Shaping a minibinder for a bacterial zinc ribbon domain protein

An isoleucine in a loop is the landmark of this site, with side chains from two binder helices gathered around it. It belongs to our target, a bacterial protein annotated as a viral late gene transcription factor 3 zinc ribbon domain-containing protein. The binder is a 68-residue minibinder with three helices.

Target sequence, possibly one domain of the full protein: MNEMTCKKCGSNDFIEAEDYKVCMFCRTRYLIKKEIKSPTSTISVHDDIKMLLEKCKRDPANARRYANLILDINPSNAEARAILGRY

Starting binder: SLVDRRRQIVAEMEALAQTPEQQELLRQAQEILQELIQHQQQGGTEEEEDKILARMYRIIRRFQNSLS

The predicted pose of the binder on its target:
């Protein structure tokens, strides 16, 4: 069971019909098929980066290890690069 | 809690995998998830845990790049 957020209004309230859900606030319809081929929201790794950055703050002695992990997720992360490359 | 987040990510990969390449990346992610779980149950070091996580994140990134 996954949370669904309306793209138009940000609501999480939906009415389920046969093949689609309707946002209760803006009445936009969304198909109920499993999401297939969504390049911008397919894998939820952003929360892992946020968690690792918090670990950098709570445990500075190991911050370089956490920053390396962040770079394995997103090599362009500016905060991780700052921790590793500019200190 | 990091294990729970990794299980969620693998579940998202399961829902999205279609091609043979994506299926293979999914299988590799599942194997690495099991290594992570065993490592934590055995009380392994954080340094070794980070190496396991690094491998998993690289697989996840390749999977995400394969989605068009």

All structures and outcomes here are model predictions, untested by experiment.

That isoleucine is target I43, initially met by binder I9, I60, F63 and Q64. Nearby target helices offer acidic D48 and D72, basic K55 and R65, and nonpolar M51, L69 and I73. Every swap is in the binder, and target residues are marked as such. Each variant is built from and compared with the reference, the best design so far, and its swaps are dropped unless stated otherwise.

1. D4E, I32L and A54F alter one position in each helix. D4 and I32 have no lasting target contact, while A54 grazes target L69 and D72. The variant is a far poorer predicted binder. It cannot be placed reliably on the target, perhaps because a phenyl ring needs more room than position 54 offers.

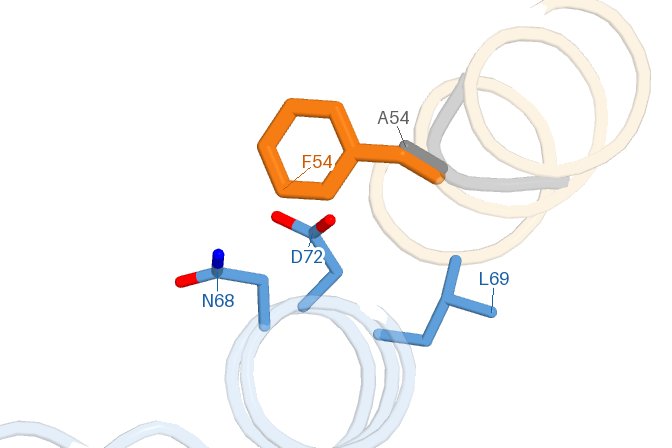
A54F overlaid on the reference pose near target N68, L69 and D72, with the old side chain gray, the new one orange and target residues blue. Here and below, any dashes link polar atoms that lie close in one sampled model; the text follows the consensus of the predictions, so the two can differ.

2. R5K, E12Q and D50S change polar contacts. R5 forms a salt bridge with target D47, E12 hydrogen-bonds to target S44, and D50 pairs with target R65 while resting on target L69. Predicted binding is essentially unchanged, and the reference stays. K5 only brushes target D47 and D48, but Q12 keeps a backbone hydrogen bond to target S44 and S50 hydrogen-bonds to target R65. Binder M13 gains contact with target I43 as L2 leaves target M51, so gains may offset losses.

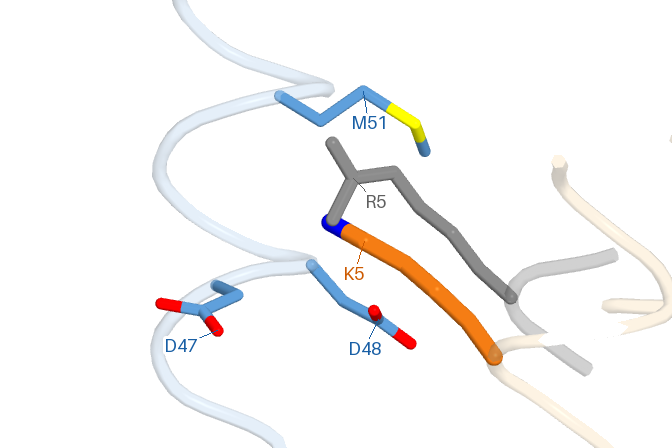
R5K beside target D47, D48 and M51.

3. E47D and R58H both lie in helix 3, where E47 lightly touches target R65 and R58 lies against target D72 in a salt bridge. The pair is predicted to weaken binding. No dependable pose emerges. Histidine, shorter and mostly neutral, is probably a poor substitute for arginine opposite an aspartate.

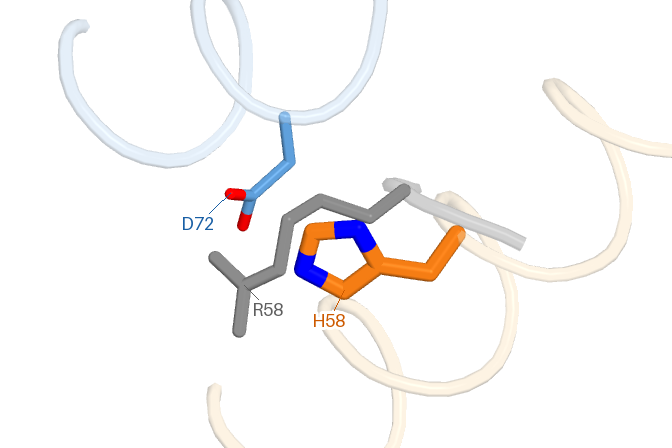
R58H beside target D72.

4. R5E and D50G replace the salt-bridge partners of target D47 and R65, respectively. Together they are predicted to destabilize the complex severely. The binding mode is uncertain, but glutamate would face an acidic patch, and glycine would offer target R65 no side chain at all.

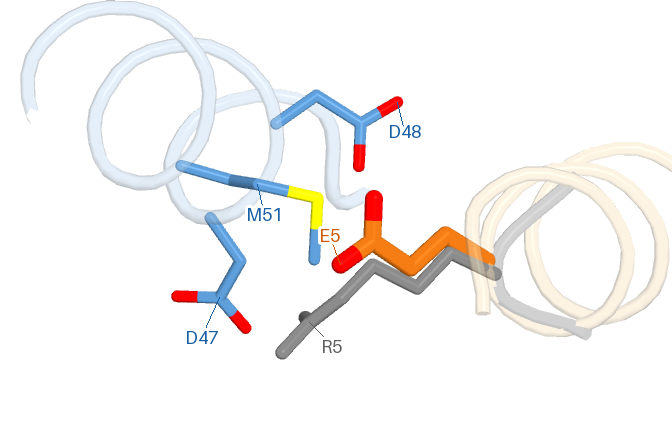
R5E overlaid on the reference pose near target D47, D48 and M51.

5. D50F and R61I put nonpolar groups on helix 3. D50 contacts target R65 and L69, while R61 hydrogen-bonds to the backbone of target D72 and leans on target P75. This variant is inferior by the score. Its placement is unresolved, plausibly because neither new side chain can reproduce those polar bonds.

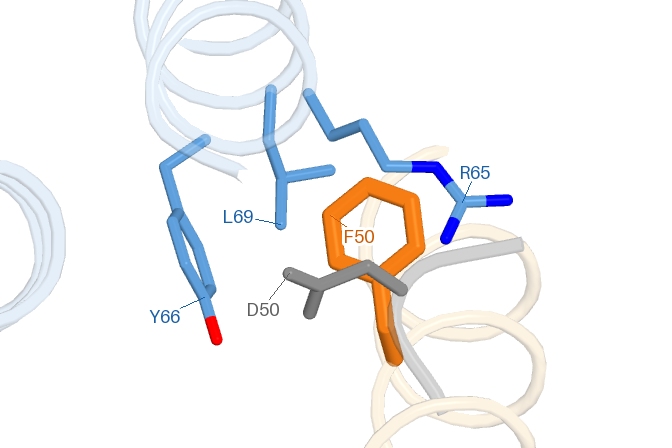
D50F beside target R65, Y66 and L69.

6. A54G trims the residue that grazes target L69 and D72, and Q64K replaces a glutamine lying against target I43. The result is a better predicted binder, and both swaps enter the reference. K64 keeps that packing and adds a hydrogen bond to the backbone of target I43, although I60 loses its own packing there. G54 still makes only light contact. The new bond or the smaller residue could explain the gain.

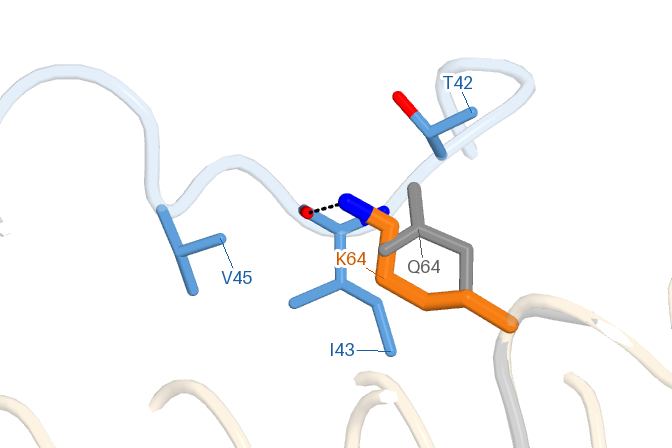
Q64K near target T42, I43 and V45, with the old binder overlaid on the new pose.

7. E46I, D50N and G54A run along helix 3. E46 and D50 form salt bridges with target K55 and R65, and G54 skims target L69 and D72. The swaps are predicted to impair binding greatly. No reliable pose is found, and removing two negative charges opposite a basic patch is a likely contributor.

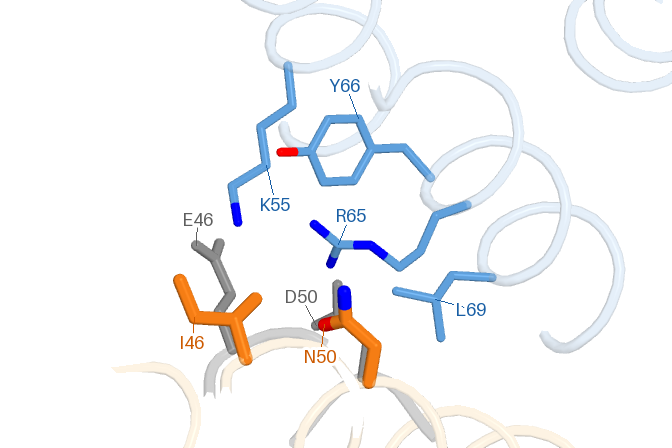
E46I and D50N overlaid on the reference pose near target K55, R65, Y66 and L69.

8. L16F enlarges a helix 1 residue resting on target I43, while D50N and R58K alter the charged partners of target R65 and D72. By the score, this variant is far inferior. With no trustworthy structure, we can only suspect crowding at the loop, the lost negative charge or lysine's shorter reach.

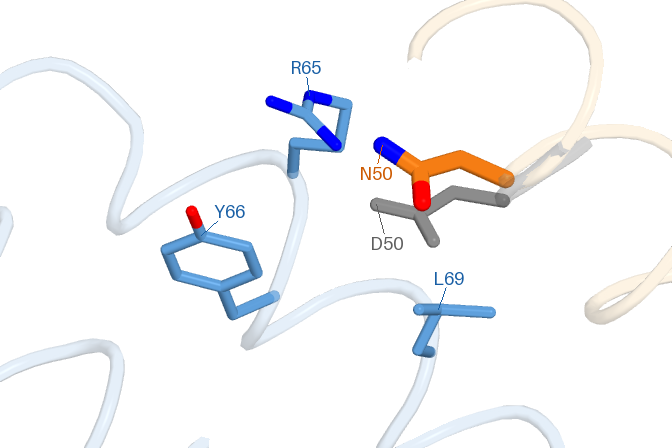
D50N overlaid on the reference pose near target R65, Y66 and L69.

9. R5Q, R6W and R58A each replace an arginine. In this reference R5 and R6 pair with target D48, and R58 with target D72. A much poorer predicted binder results. It has no settled pose, which suggests that the target's aspartates need some positive charge opposite them.

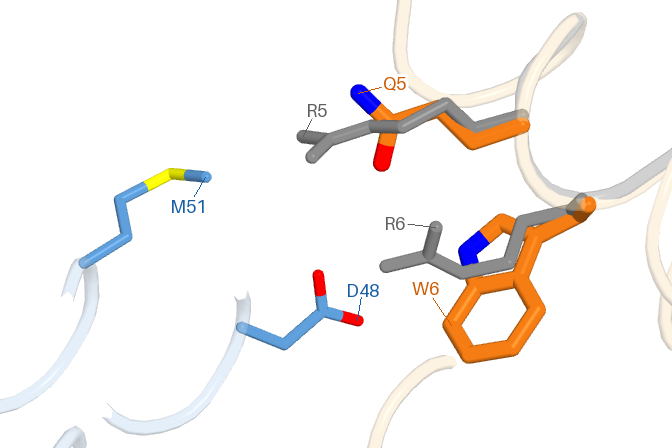
R5Q and R6W overlaid on the reference pose near target D48 and M51.

10. Q30R and K51D change residues without steady target contacts, and G54A restores a methyl group beside target L69 and D72. The combination is predicted to weaken binding sharply. The pose is uncertain, and the contacts do not explain so large a loss, since the starting design accommodates A54.

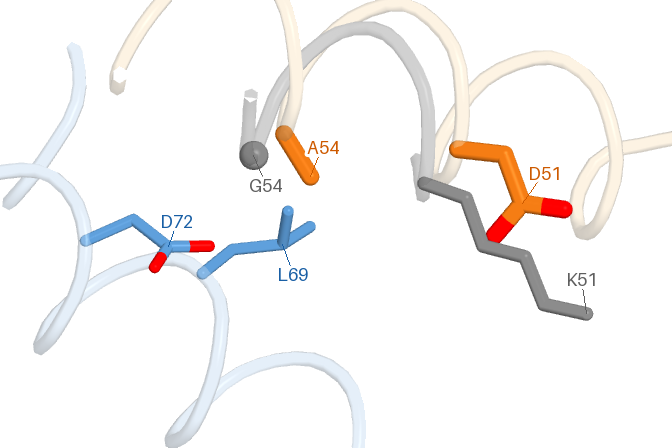
G54A and K51D with target L69 and D72.

11. T45S, G54F and K64R come together. Binder T45 lies in a loop without steady target contact, G54 skims target L69 and D72, and K64 bonds to the backbone of target I43. These swaps are predicted to destabilize the complex greatly. No clear binding mode remains. Bulk at 54 is again a suspect, though arginine may also fit the target loop less well.

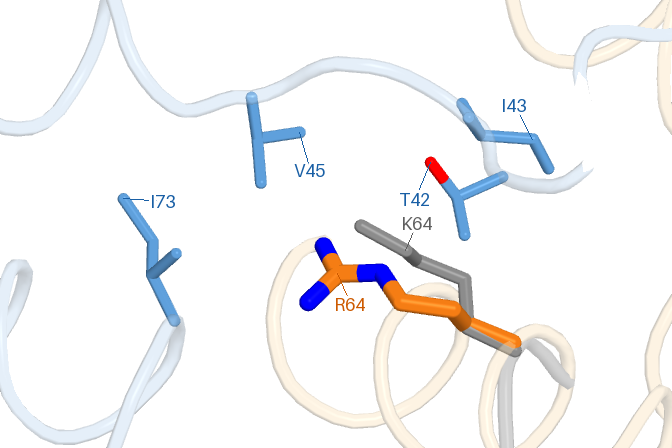
K64R overlaid on the reference pose near target T42, I43, V45 and I73.

12. E47Q, G54F and K64M affect, in turn, packing against target R65, the light contact with target L69 and D72, and the bond to target I43. The variant is far inferior by the score. Its contacts cannot be read reliably, but methionine lacks lysine's hydrogen-bond donor, and the ring at 54 may obstruct the approach of helix 3.

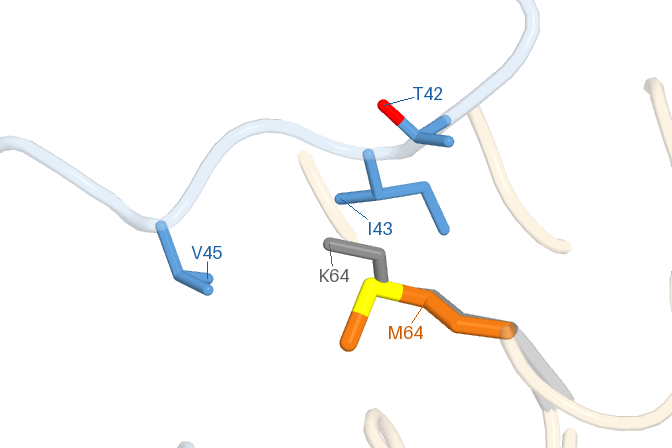
K64M overlaid on the reference pose near target T42, I43 and V45.

13. I9V shortens a side chain lying against target I43, while D50Y and R58Y replace the partners of target R65 and D72. This set is predicted to impair binding severely. The binder finds no convincing position, probably in part because neutral tyrosines cannot form either salt bridge.

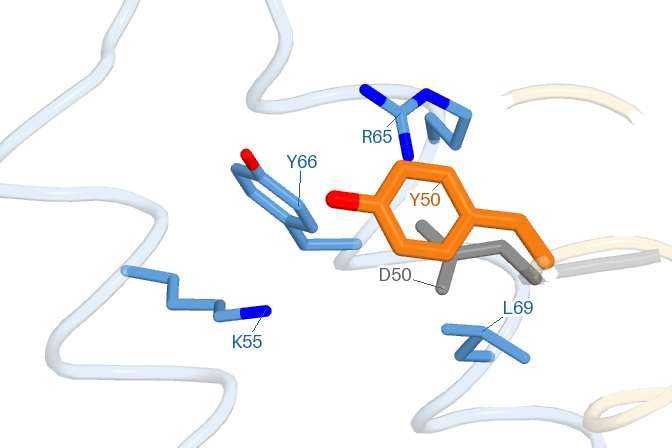
D50Y overlaid on the reference pose near target K55, R65, Y66 and L69.

14. D50Y now accompanies L67K. D50 engages target R65 and L69, whereas L67 has no steady target contact. The variant is a poorer predicted binder. Y50 lies against target R65, Y66 and L69, and K67 finds no partner. The pose shifts, separating E46 from target K55 and E47 from target R65. Aromatic packing apparently fails to repay the lost salt bridges, though L67K may contribute.

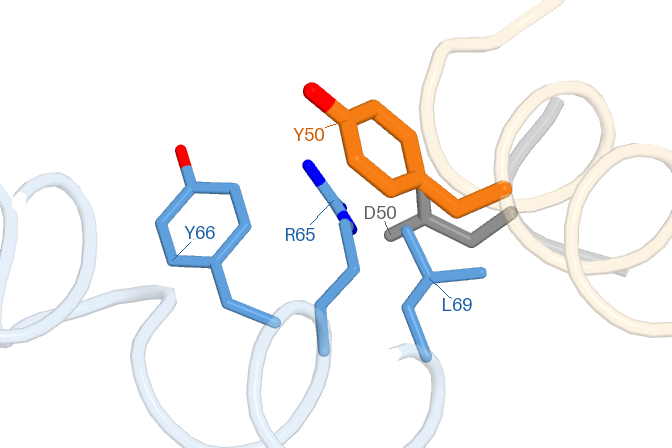
D50Y near target R65, Y66 and L69, with the old binder overlaid on the new pose.

15. E12Y and G54N enlarge residues in light contact, E12 with target I43 and G54 with target L69 and D72, while R58K changes the salt-bridge partner of target D72. The swaps are predicted to weaken binding greatly. The pose is undetermined. Crowding is plausible, and lysine may not replace arginine's broad guanidinium group.

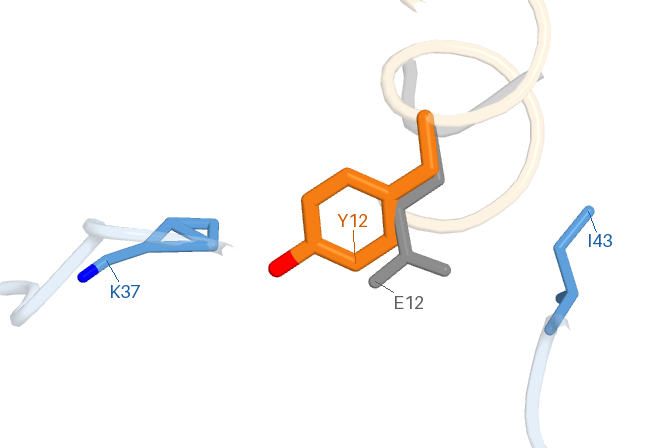
E12Y overlaid on the reference pose near target K37 and I43.

16. L2M and R6M lie in helix 1, and A29S in helix 2. Of the old residues only R6 has a steady contact, a salt bridge with target D48. The variant is a far better predicted binder, and all three swaps pass into the reference. M2 and M6 merely brush target M51 and D48, respectively, and S29 has no partner. Binder M13 now rests on target I43, while Y57 loses its packing against target L69. Helix 1 may settle better against the loop, but no single swap can be credited.

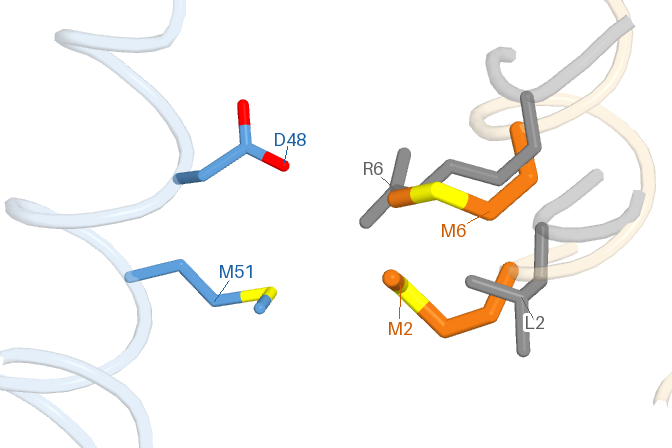
R6M and L2M beside target D48 and M51.

17. A11R, K51G and I59T change helical positions that lack steady target contacts. They are predicted to destabilize the complex greatly. The new residues find no partners either, and D50 loses its packing against target L69. That explains little, so the cause may lie in the binder's fold, as glycine and threonine are weak helix formers.

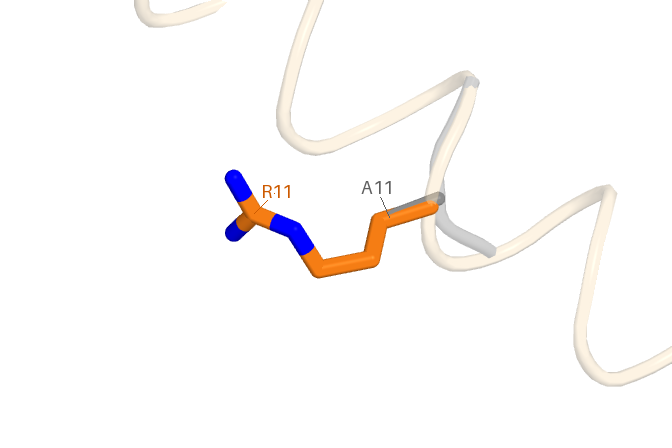
A11R, with no target residue close enough to be drawn.

18. R5Y, A15H and I60L span helices 1 and 3. R5 now bonds to the backbone of target S44 and pairs with target D48, A15 has no steady contact, and I60 grazes target I43 and V45. The score marks this variant as far inferior. It cannot be positioned with confidence, and losing arginine's charge and hydrogen bond is one likely cause.

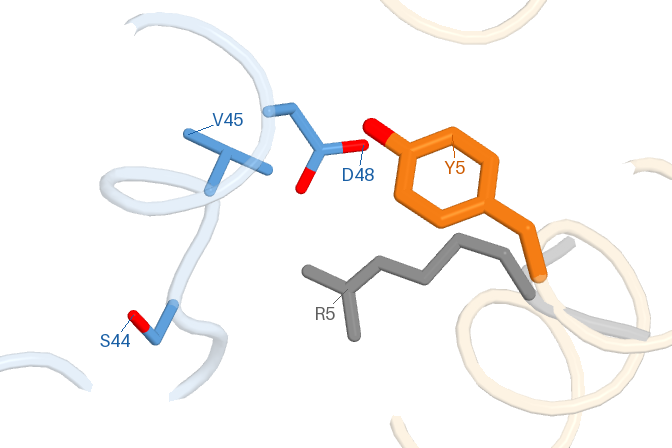
R5Y overlaid on the reference pose near target S44, V45 and D48.

19. E12V, D50E and K64Q alter a slight contact with target I43, the contacts with target R65 and L69, and the backbone bond to target I43, respectively. They are predicted to impair binding greatly. Yet V12 rests on target I43, E50 keeps the salt bridge and Q64 keeps the hydrogen bond. Y57 regains target L69, while L16 leaves target I43 and position 50 no longer packs against target R65. These modest changes do not clearly account for the loss.

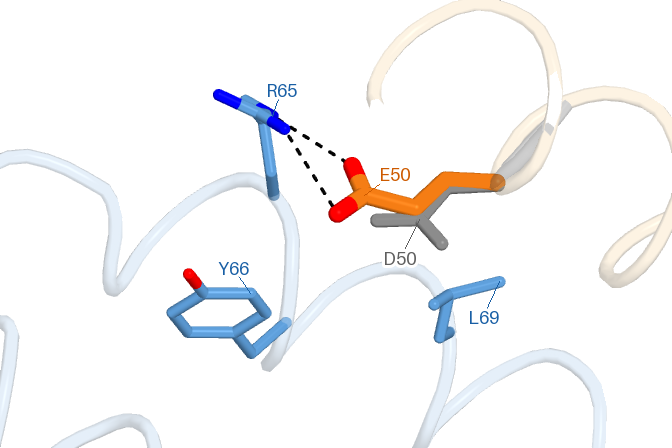
D50E near target R65, Y66 and L69, with the old binder overlaid on the new pose.

The best design overall is variant 16, which carries L2M, R6M, A29S, A54G and Q64K. It is a far better predicted binder than the start, and its interface is modelled with confidence.

Final binder: SMVDRMRQIVAEMEALAQTPEQQELLRQSQEILQELIQHQQQGGTEEEEDKILGRMYRIIRRFKNSLS

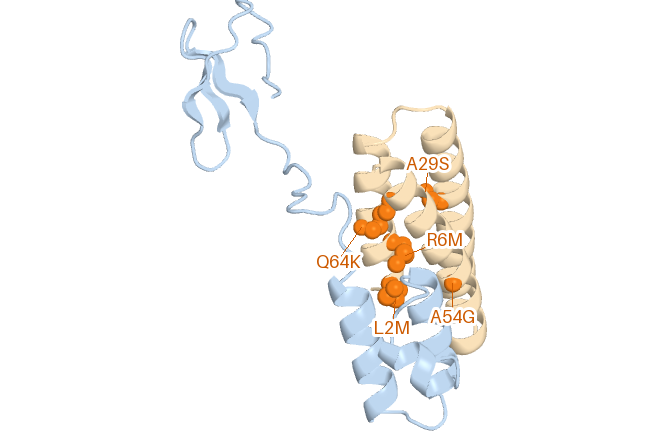
The final complex, with the target pale blue, the binder pale orange and side chains that differ from the start as orange spheres.

What does this target want? The predictions favor a nonpolar cradle for target I43, built from binder I9, M13, L16 and F63, with K64 bonding to the loop's backbone and L16 and L67 covering target T42. Along the target helices they favor complementary charge. Binder R5 meets target D48, R58 meets target D72, and E46, E47 and D50 face the basic patch of target K55 and R65. Binder Y57 supplies a hydrogen bond to target D48 and a ring against target D72 and I73, while R61 bonds to the backbone of target D72.

Because the swaps always come in groups, preferences at single positions remain inferences. The predictions favor glycine at 54 together with lysine at 64, and aspartate at 50, although serine is tolerated there in one combination. Position 6 can give up its salt bridge for methionine. They disfavor bulk at 54, aromatic residues at 50, replacing R58 and losing the positive charge at 5, and they suggest avoiding weak helix formers at 51 and 59, even though neither position steadily touches the target.